Minibinder against a Candidatus Pacearchaeota nucleotidyltransferase: design notes

The target is the Polymerase beta nucleotidyltransferase domain-containing protein from Candidatus Pacearchaeota, possibly just one domain of it.

Target sequence: MIRNRINTQFRIETKFEDIGKIAEEIAKIKSVKAVYLFGSCTTGKSHHFSDIDICVIGDLNEKDKYRALSPLSDNLDIVFFELLPIYIKIRVFTEGKPIIMKDLEAINRLKLRTLSEYLDFKPALNKFCMETLKCTIE

Starting minibinder, 66 residues: SKMIEFLKKEIEDLRKMIKKTLEYMEENGPSEKFDAMVDFLKSVVKFLESQIEIAKERIKIEEELQ

Here is the predicted structure of the unmutated complex.
């Protein structure tokens, strides 16, 4: 991504004030259940790119995914929750901000499924930590 | 609730792991790898805490409906 090296005529940049409108357009897709804002802009730790990440939650088919990607820009990424690795899914819920919430109960059920995915991952995490730290539980 | 007690135990174990990792870095010097691991473990703790809060809210709602 090329930012601040070329004048703005070569970039498509999303303004923070437009994020709500973009999320509302994405939410018009019936399969969308929620839209989260996350990434460096939500943690207050904006590093090299000041990237805006939008996480779309829902049972989107390929057509709906392509439709949801239409507002992509040089500083705006759009990701789909179901495609994320477990560690990023957890960060969406802990570091992200729900900017559109169409179905809170579906999201709470998804959080429970995400907890189950974490518990399946936990043995691998424990093994990694034991090998890396040579931990002995006393 | 058994779910809440299970999650509390998981949080305690994660906090011990965080503590051991921080102690390791104090003794052996900073590490980007271990910093990233601590950050991830802290995110898991926050996630489990939110799961506890969801479980508590469901219990409260059930008690009010009965």
């Amino acid at each position: 991504m090329i930012r601040n090296r070329i004048n703005t005529q070569f970039r498509i940049e999303t303004k923070f004030e437009d994020i709500g409108k973009i999320a509302e357009e994405i939410a018009k897709i019936k399969s969308v259940k929620a839209v989260y804002l996350f990434g460096s802009c939500t943690t207050g730790k904006s590093h090299h790119f000041s990237d805006i990440d939008i996480c779309v939650i829902g049972d989107l088919n390929e057509k709906d995914k392509y439709r949801a990607l239409s507002p992509l820009s040089d500083n705006l990424d759009i990701v789909f929750f179901e495609l994320l690795p477990i560690y990023i899914k957890i960060r969406v819920f802990t570091e992200g901000k729900p900017i559109i919430m169409k179905d809170l109960e579906a999201i709470n059920r998804l959080k429970l499924r995400t907890l189950s995915e974490y518990l399946d991952f936990k043995p691998a995490l424990n093994k990694f930590c034991m090998e890396t730290l040579k931990c002995t539980i006393e | 609730s058994k779910m809440i007690e299970f999650l509390k135990k998981e949080i305690e174990d994660l906090r011990k792991m965080i503590k051991k990792t921080l102690e390791y870095m104090e003794e052996n010097g900073p590490s980007e790898k271990f910093d990233a691991m601590v950050d991830f473990l802290k995110s898991v703790v926050k996630f489990l805490e939110s799961q506890i809060e969801i479980a508590k809210e469901r219990i409260k709602i059930e008690e009010e409906l009965q």

Every structure and every binding effect on this page is computed; nothing here has been measured.

The first candidate carries two swaps on the starting design, F6N and I54T. Binding to the target under F6N and I54T is predicted to be preserved, so the starting design remains the incumbent. F6 sits on the binder's helix 1 and rests against the target's L119; N6 has no lasting contact there. I54, on helix 2, only grazes the target's N108 and K111, and T54 loses even that. Both new side chains are more polar and less greasy than the old ones. The likely reading is that neither original contact contributes much in this context, although the two swaps are tested only together.

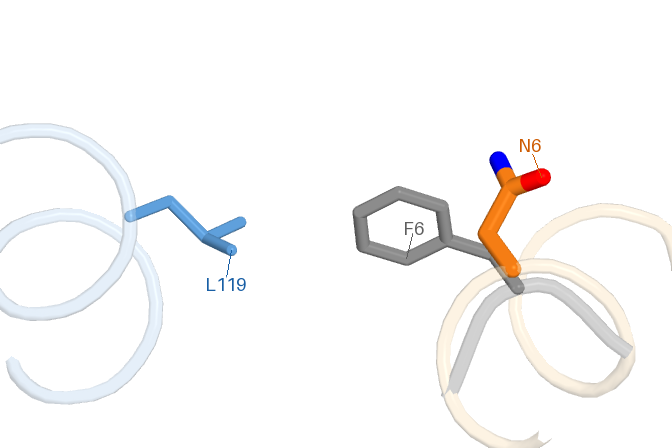
Close-up of F6N, with the old side chain in gray, the new one in orange and the target's L119 in blue. Dashes in these pictures mark polar contacts in a single prediction; a bond that most other predictions lack is treated as absent in the text.

The next candidate makes one swap on helix 2, S43I. Predicted affinity for the S43I variant stays the same, and the incumbent stands. S43 hydrogen-bonds to the target's E95. I43 cannot do that through its side chain, but it lies against the target's R91, T94 and E95 instead. Nearby, the binder's D39 gains a salt bridge with R91, while F40 loses its contact with F121. A plausible explanation is that the new contacts roughly pay for the lost ones.

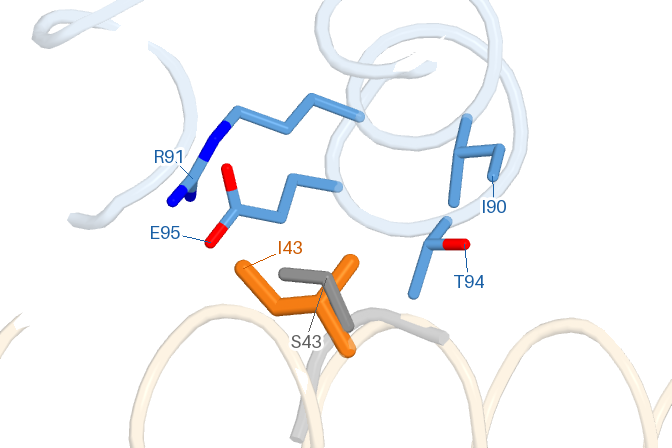
Close-up of S43I beside the target's I90, R91, T94 and E95.

Next comes F34H, near the start of helix 2. The binder bearing F34H is predicted to stick to the target better than the running best, and it becomes the new incumbent. F34 packs against the target's T132 and L133. H34 keeps T132 but gives up L133, and the neighboring K33 picks up a contact with T132. Histidine is smaller and more polar than phenylalanine, yet the contact list shrinks at this position, so it does not really explain the gain. What it does suggest is that a large greasy ring is not needed here.

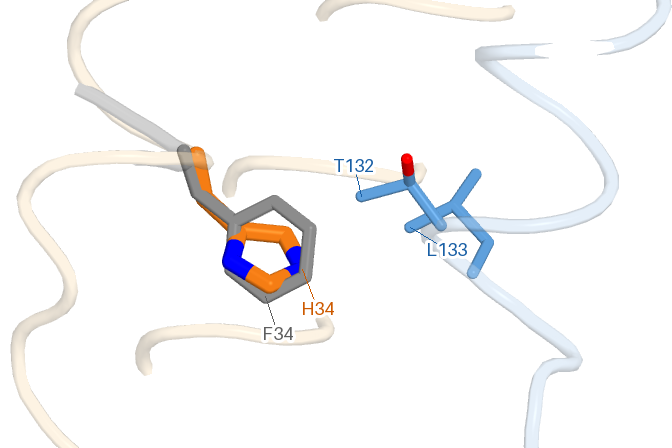
Close-up of F34H beside the target's T132 and L133.

Three helix 2 swaps follow together on the F34H design: M37F, S50Q and I61E. For the M37F, S50Q and I61E variant, binding to the target probably improves, and all three swaps are carried forward. M37 touches the target's F128, C129, T132 and L133; F37 concentrates on L125 and F128. S50 has no steady contact, whereas the side chain of Q50 hydrogen-bonds to the backbone of the target's F93. Position 61 touches nothing before or after. Elsewhere, I54 now reaches N108, while K33 loses T132 and Q51 loses L115. An aromatic ring against F128 and a new polar contact at F93 are both reasonable contributors, but the gain belongs to the set and cannot be divided.

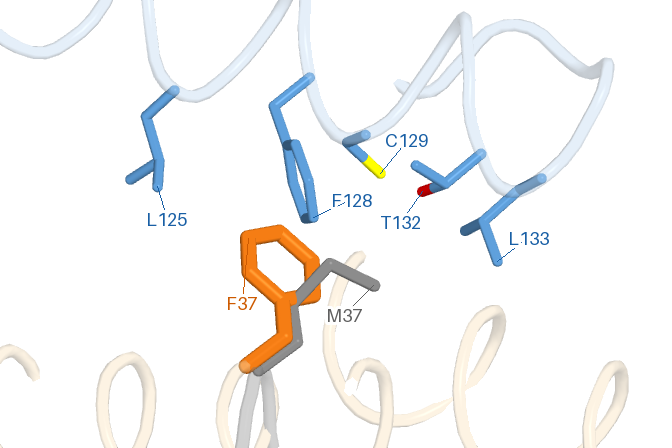
Close-up of M37F beside the target's L125, F128, C129, T132 and L133.

The candidate after that combines E27R, F40L and I54V. Where E27R, F40L and I54V are made, this binder's predicted affinity slips, and the incumbent is kept. F40, in the middle of helix 2, fills a greasy patch formed by the target's Y87, I90, F121 and L125. L40 retains only Y87. V54 loses the contact with N108, and Q51 loses K111. Position 27 has no steady contact with either residue. The binder's E10 gains a hydrogen bond to Y118, evidently without making up the difference. The smaller, non-aromatic side chain at 40 is the most visible loss, though the trial does not isolate it.

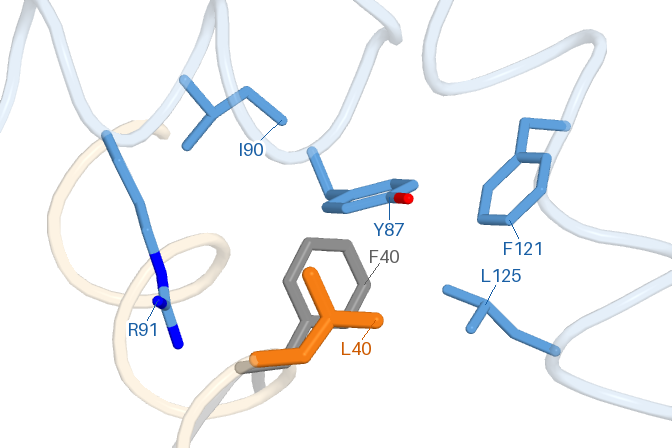
Close-up of F40L beside the target's Y87, I90, R91, F121 and L125.

S43I now returns, this time on the improved background. The binder is altered by S43I. Its predicted grip on the target is thereby kept as it was, and the incumbent does not change. Here S43 merely skims the target's I90, R91, T94 and E95, and I43 settles against all four. E10 also gains a hydrogen bond to Y118. More contact brings no predicted gain, perhaps because part of this surface is charged or polar and offers little reward to a purely greasy side chain.

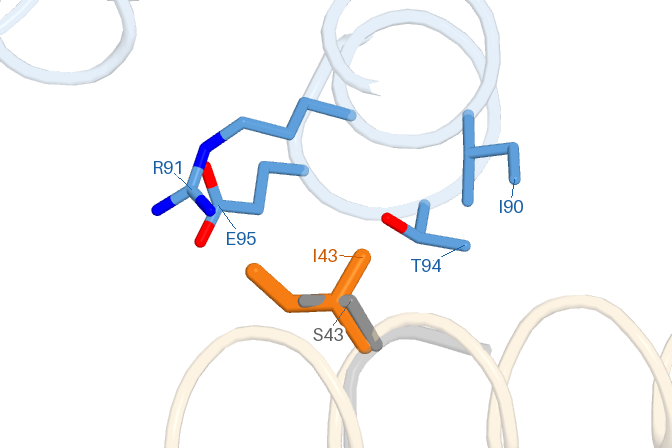
Close-up of S43I on the later background, beside the target's I90, R91, T94 and E95.

Attention moves to helix 1 with D13Q. Binding to the target under D13Q is predicted to be preserved, so D13 stays in the incumbent. D13 is only marginally in touch with the target's K122. Q13 forms a hydrogen bond to K122 and also leans on E138. The swap gives up a negative charge near a positive lysine but gains a neutral side chain that can bond to it, and those effects may cancel.

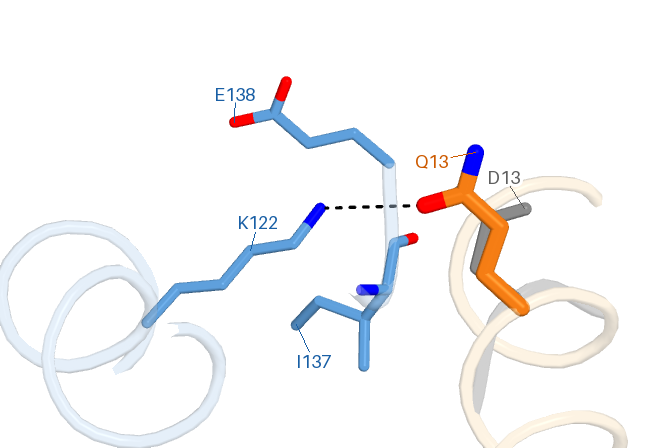
Close-up of D13Q beside the target's K122, I137 and E138.

Another helix 2 set follows: A36E, F37I and F40L. Predicted affinity for the A36E, F37I and F40L variant goes down, and the incumbent stays. Position 36 is at the fringe of the target's R91 with either residue. F37 packs on L125 and F128; I37 keeps F128, drops L125 and adds T132. F40 again goes from four target residues, Y87, I90, F121 and L125, to Y87 alone. Two aromatic rings are lost at once from a largely hydrophobic surface, which probably matters, but their shares cannot be separated.

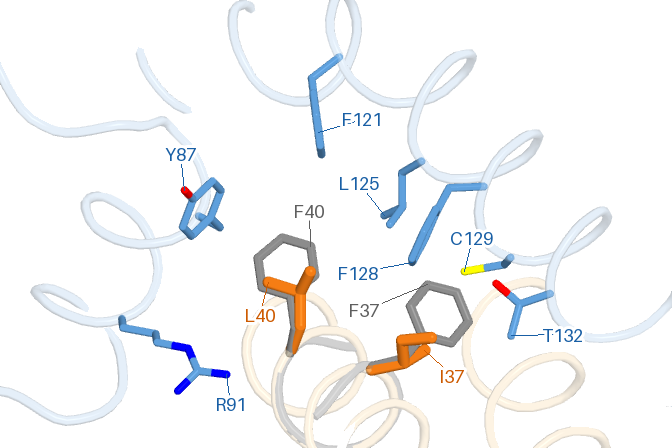
Close-up of F40L and F37I beside the target's Y87, R91, F121, L125, F128, C129 and T132.

The next pair spans both helices: L22E and Q51V. The binder bearing L22E and Q51V is predicted to stick to the target better than the running best, and it takes over as the incumbent. Position 22 on helix 1 has no steady target contact before or after. Q51 packs on the target's K111, while V51 lies only loosely near K111, L112 and L115. Around them, I54 gains K111 and E10 gains a hydrogen bond to Y118. The direct contacts at the two swapped positions do not account for the improvement; those neighboring gains may help, and neither swap can claim the credit alone.

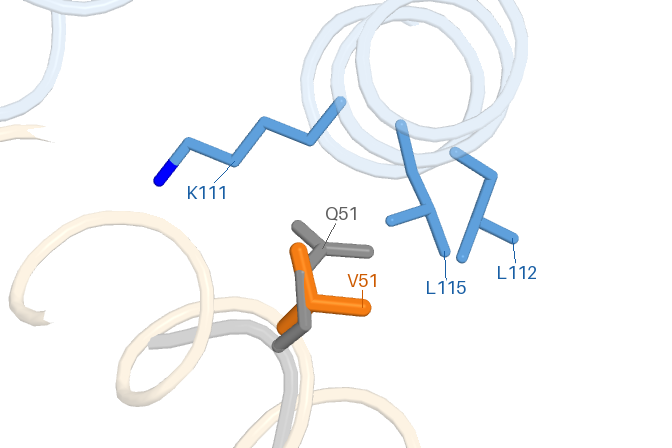
Close-up of Q51V beside the target's K111, L112 and L115.

D13Q is tried again on this new background. For the D13Q variant, binding to the target probably persists unchanged, and D13 is retained. D13 now brushes the target's E138. Q13 hydrogen-bonds to K122 and to the backbone of E138, and packs on E138 as well. As before, the extra polar contacts do not translate into a predicted gain. One possible reason is that hydrogen bonds at an exposed edge largely replace bonds to water.

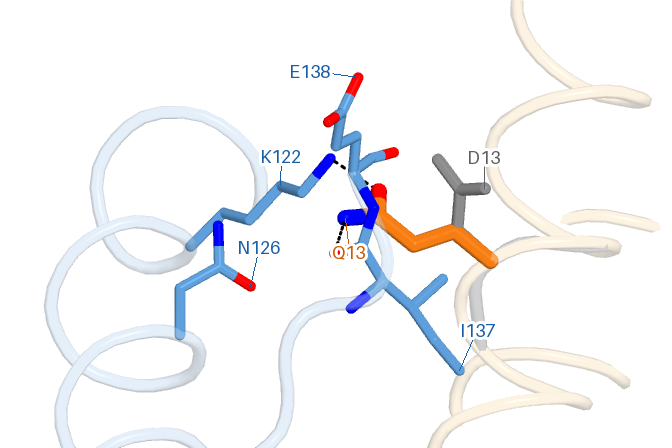
Close-up of D13Q on the later background, beside the target's K122, N126, I137 and E138.

Now K16Q on helix 1 is paired with I54V on helix 2. Where K16Q and I54V are made, this binder's predicted affinity is preserved, and the incumbent holds. Position 16 has no steady target contact with either residue. I54 touches N108 and K111; the slightly smaller V54 keeps only N108. Q50 gains a contact with F93. Losing a little greasy bulk at 54 seems tolerable here.

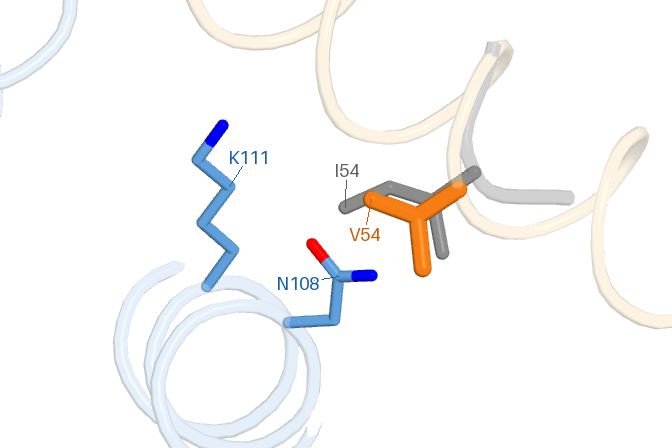
Close-up of I54V beside the target's N108 and K111.

A triple swap follows: Y24K, F37Y and Q50N. The binder is altered by Y24K, F37Y and Q50N. Its predicted grip on the target is thereby kept as it was, with no change of incumbent. Y24 packs on the target's L133, whereas the K24 side chain hydrogen-bonds to the backbone of L133 and K134. Y37 keeps L125 and F128 and adds C129 and L133. N50, one carbon shorter than Q50, keeps the hydrogen bond to K111 but loses the one to F93's backbone. H34 gains contacts at L133, while T21 loses its own there. The Y37 result fits the idea that an aromatic ring suits this position, but offsetting effects among the three swaps are possible.

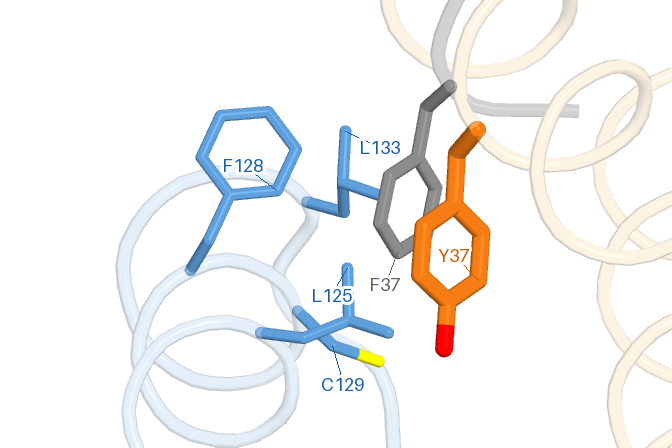
Close-up of F37Y beside the target's L125, F128, C129 and L133.

The next candidate has K16Q, F40L and V44A. Binding to the target under K16Q, F40L and V44A is predicted to be preserved, and the incumbent remains. This time L40 keeps Y87, F121 and L125, losing only I90. A44 still touches Y118, as V44 does, and L48 joins it there. Position 16 is again out of contact. E10 loses its hydrogen bond to Y118 and its packing on K122, and F37 loses L125. Leucine at 40 may be acceptable when it holds most of the greasy patch, as it does here and did not in the earlier sets.

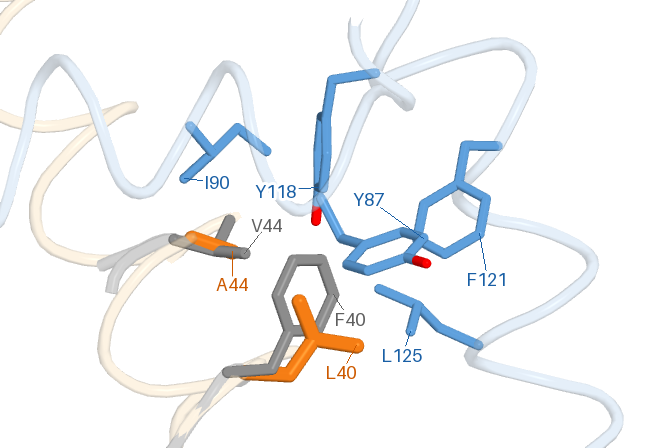
Close-up of F40L and V44A beside the target's Y87, I90, Y118, F121 and L125.

Then come K33R, F47M and I54V, all on helix 2. Predicted affinity for the K33R, F47M and I54V variant goes down by a large margin, and the incumbent is kept. R33 preserves both the positive charge and the contact with F128. V54 keeps N108 and loses K111, the same change already seen without a penalty alongside K16Q. F47 spans the target's I90, F93, K111, T114 and L115, while M47 loses K111 and L115. H34 and L41 also lose contacts. Replacing the broad aromatic ring at 47 with a thinner, flexible chain is the leading suspect, though F47M is never tested alone.

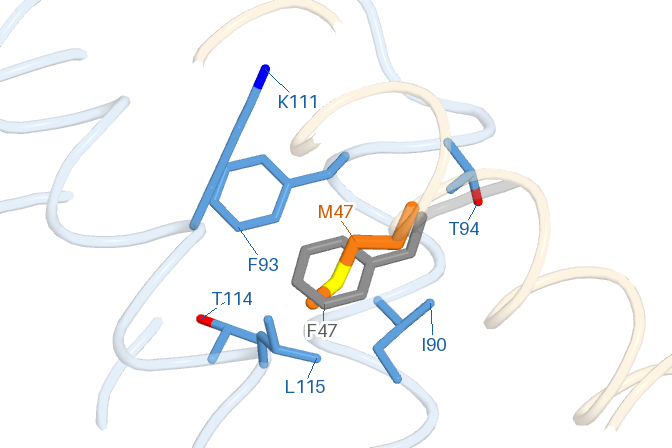
Close-up of F47M beside the target's I90, F93, T94, K111, T114 and L115.

K46P and I54V make up the following candidate. The binder bearing K46P and I54V is predicted to stick to the target as well as the running best, so the incumbent stays. P46 keeps the contact with T94 that K46 makes, despite losing the charge. V54 holds N108 and exchanges K111 for L112. Proline usually disturbs a helix, so the unchanged prediction is a surprise that the contacts do not explain, and it deserves caution.

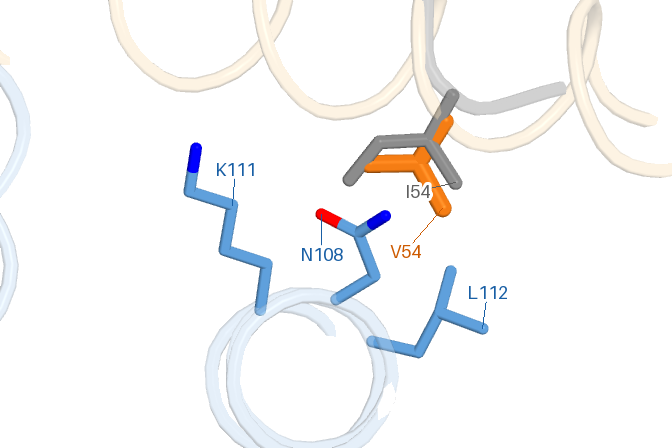
Close-up of I54V beside the target's N108, K111 and L112.

H34V and S43I are then combined. For the H34V and S43I variant, binding to the target probably persists unchanged, and neither swap is adopted. H34 packs on T132; V34 turns to the greasy L133 instead. I43 packs on I90 and R91, where S43 has only slight contact. F37 gains L133, while K20 loses C135 and L41 loses L125. Position 34 appears to accept either a polar ring or a small greasy side chain.

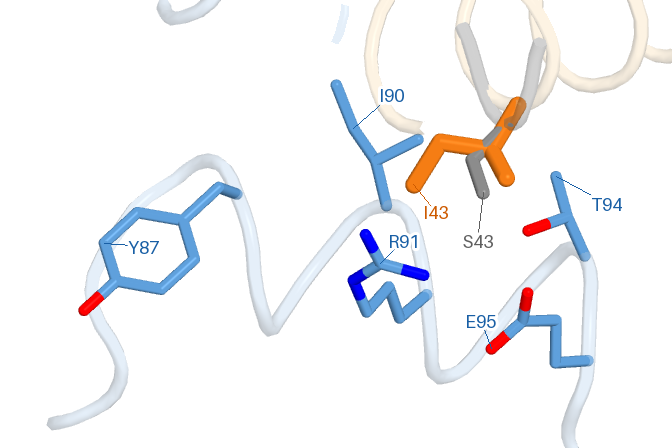
Close-up of S43I beside the target's Y87, I90, R91, T94 and E95.

The best design overall is the L22E and Q51V candidate, which also carries F34H, M37F, S50Q and I61E. It is predicted to bind far better than the starting design, with a confidently modelled interface.

Final sequence: SKMIEFLKKEIEDLRKMIKKTEEYMEENGPSEKHDAFVDFLKSVVKFLEQVIEIAKERIKEEEELQ

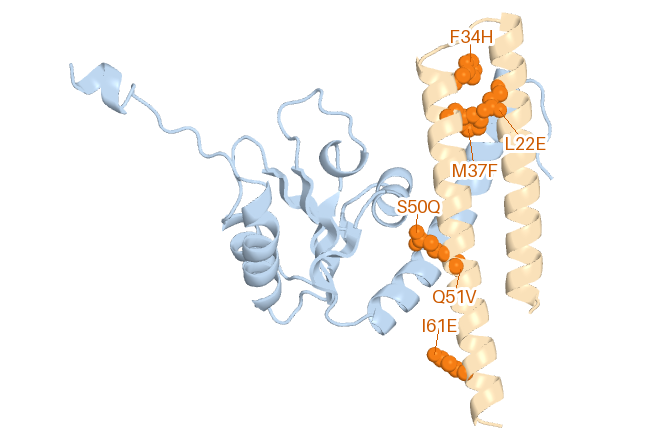
The whole final complex, with the target in pale blue, the binder in pale orange and the side chains that differ from the start as orange spheres.

Taken together, the predictions favor a binder whose helix 2 presents aromatic rings to the target's greasy helical surface. F47 covers the widest patch, from I90 and F93 to K111, T114 and L115, and a large flat ring looks like the safest choice there. F40 fills the pocket of Y87, I90, F121 and L125; leucine there accompanies two losses and one neutral result, so it is a risk rather than a certain fault. At 37, phenylalanine or tyrosine suits L125 and F128, while isoleucine appears only in a losing set.

Around that core, the needs are looser. Position 50 favors a polar side chain long enough to reach F93's backbone and K111, though asparagine also holds up in company. Position 54 tolerates valine in several sets, and position 34 does not need phenylalanine. Isoleucine at 43 and glutamine at 13 add contacts without a predicted benefit. On helix 1, E10 suits the positive K122 and can also bond to Y118, while R58 on helix 2 pairs with the negative E105; neither residue is itself tested by a swap.

The main thing to avoid is trimming the aromatic core, above all several rings at once. It is also unwise to judge a swap by its number of contacts alone, since some gains here come with fewer direct contacts and some added contacts bring nothing.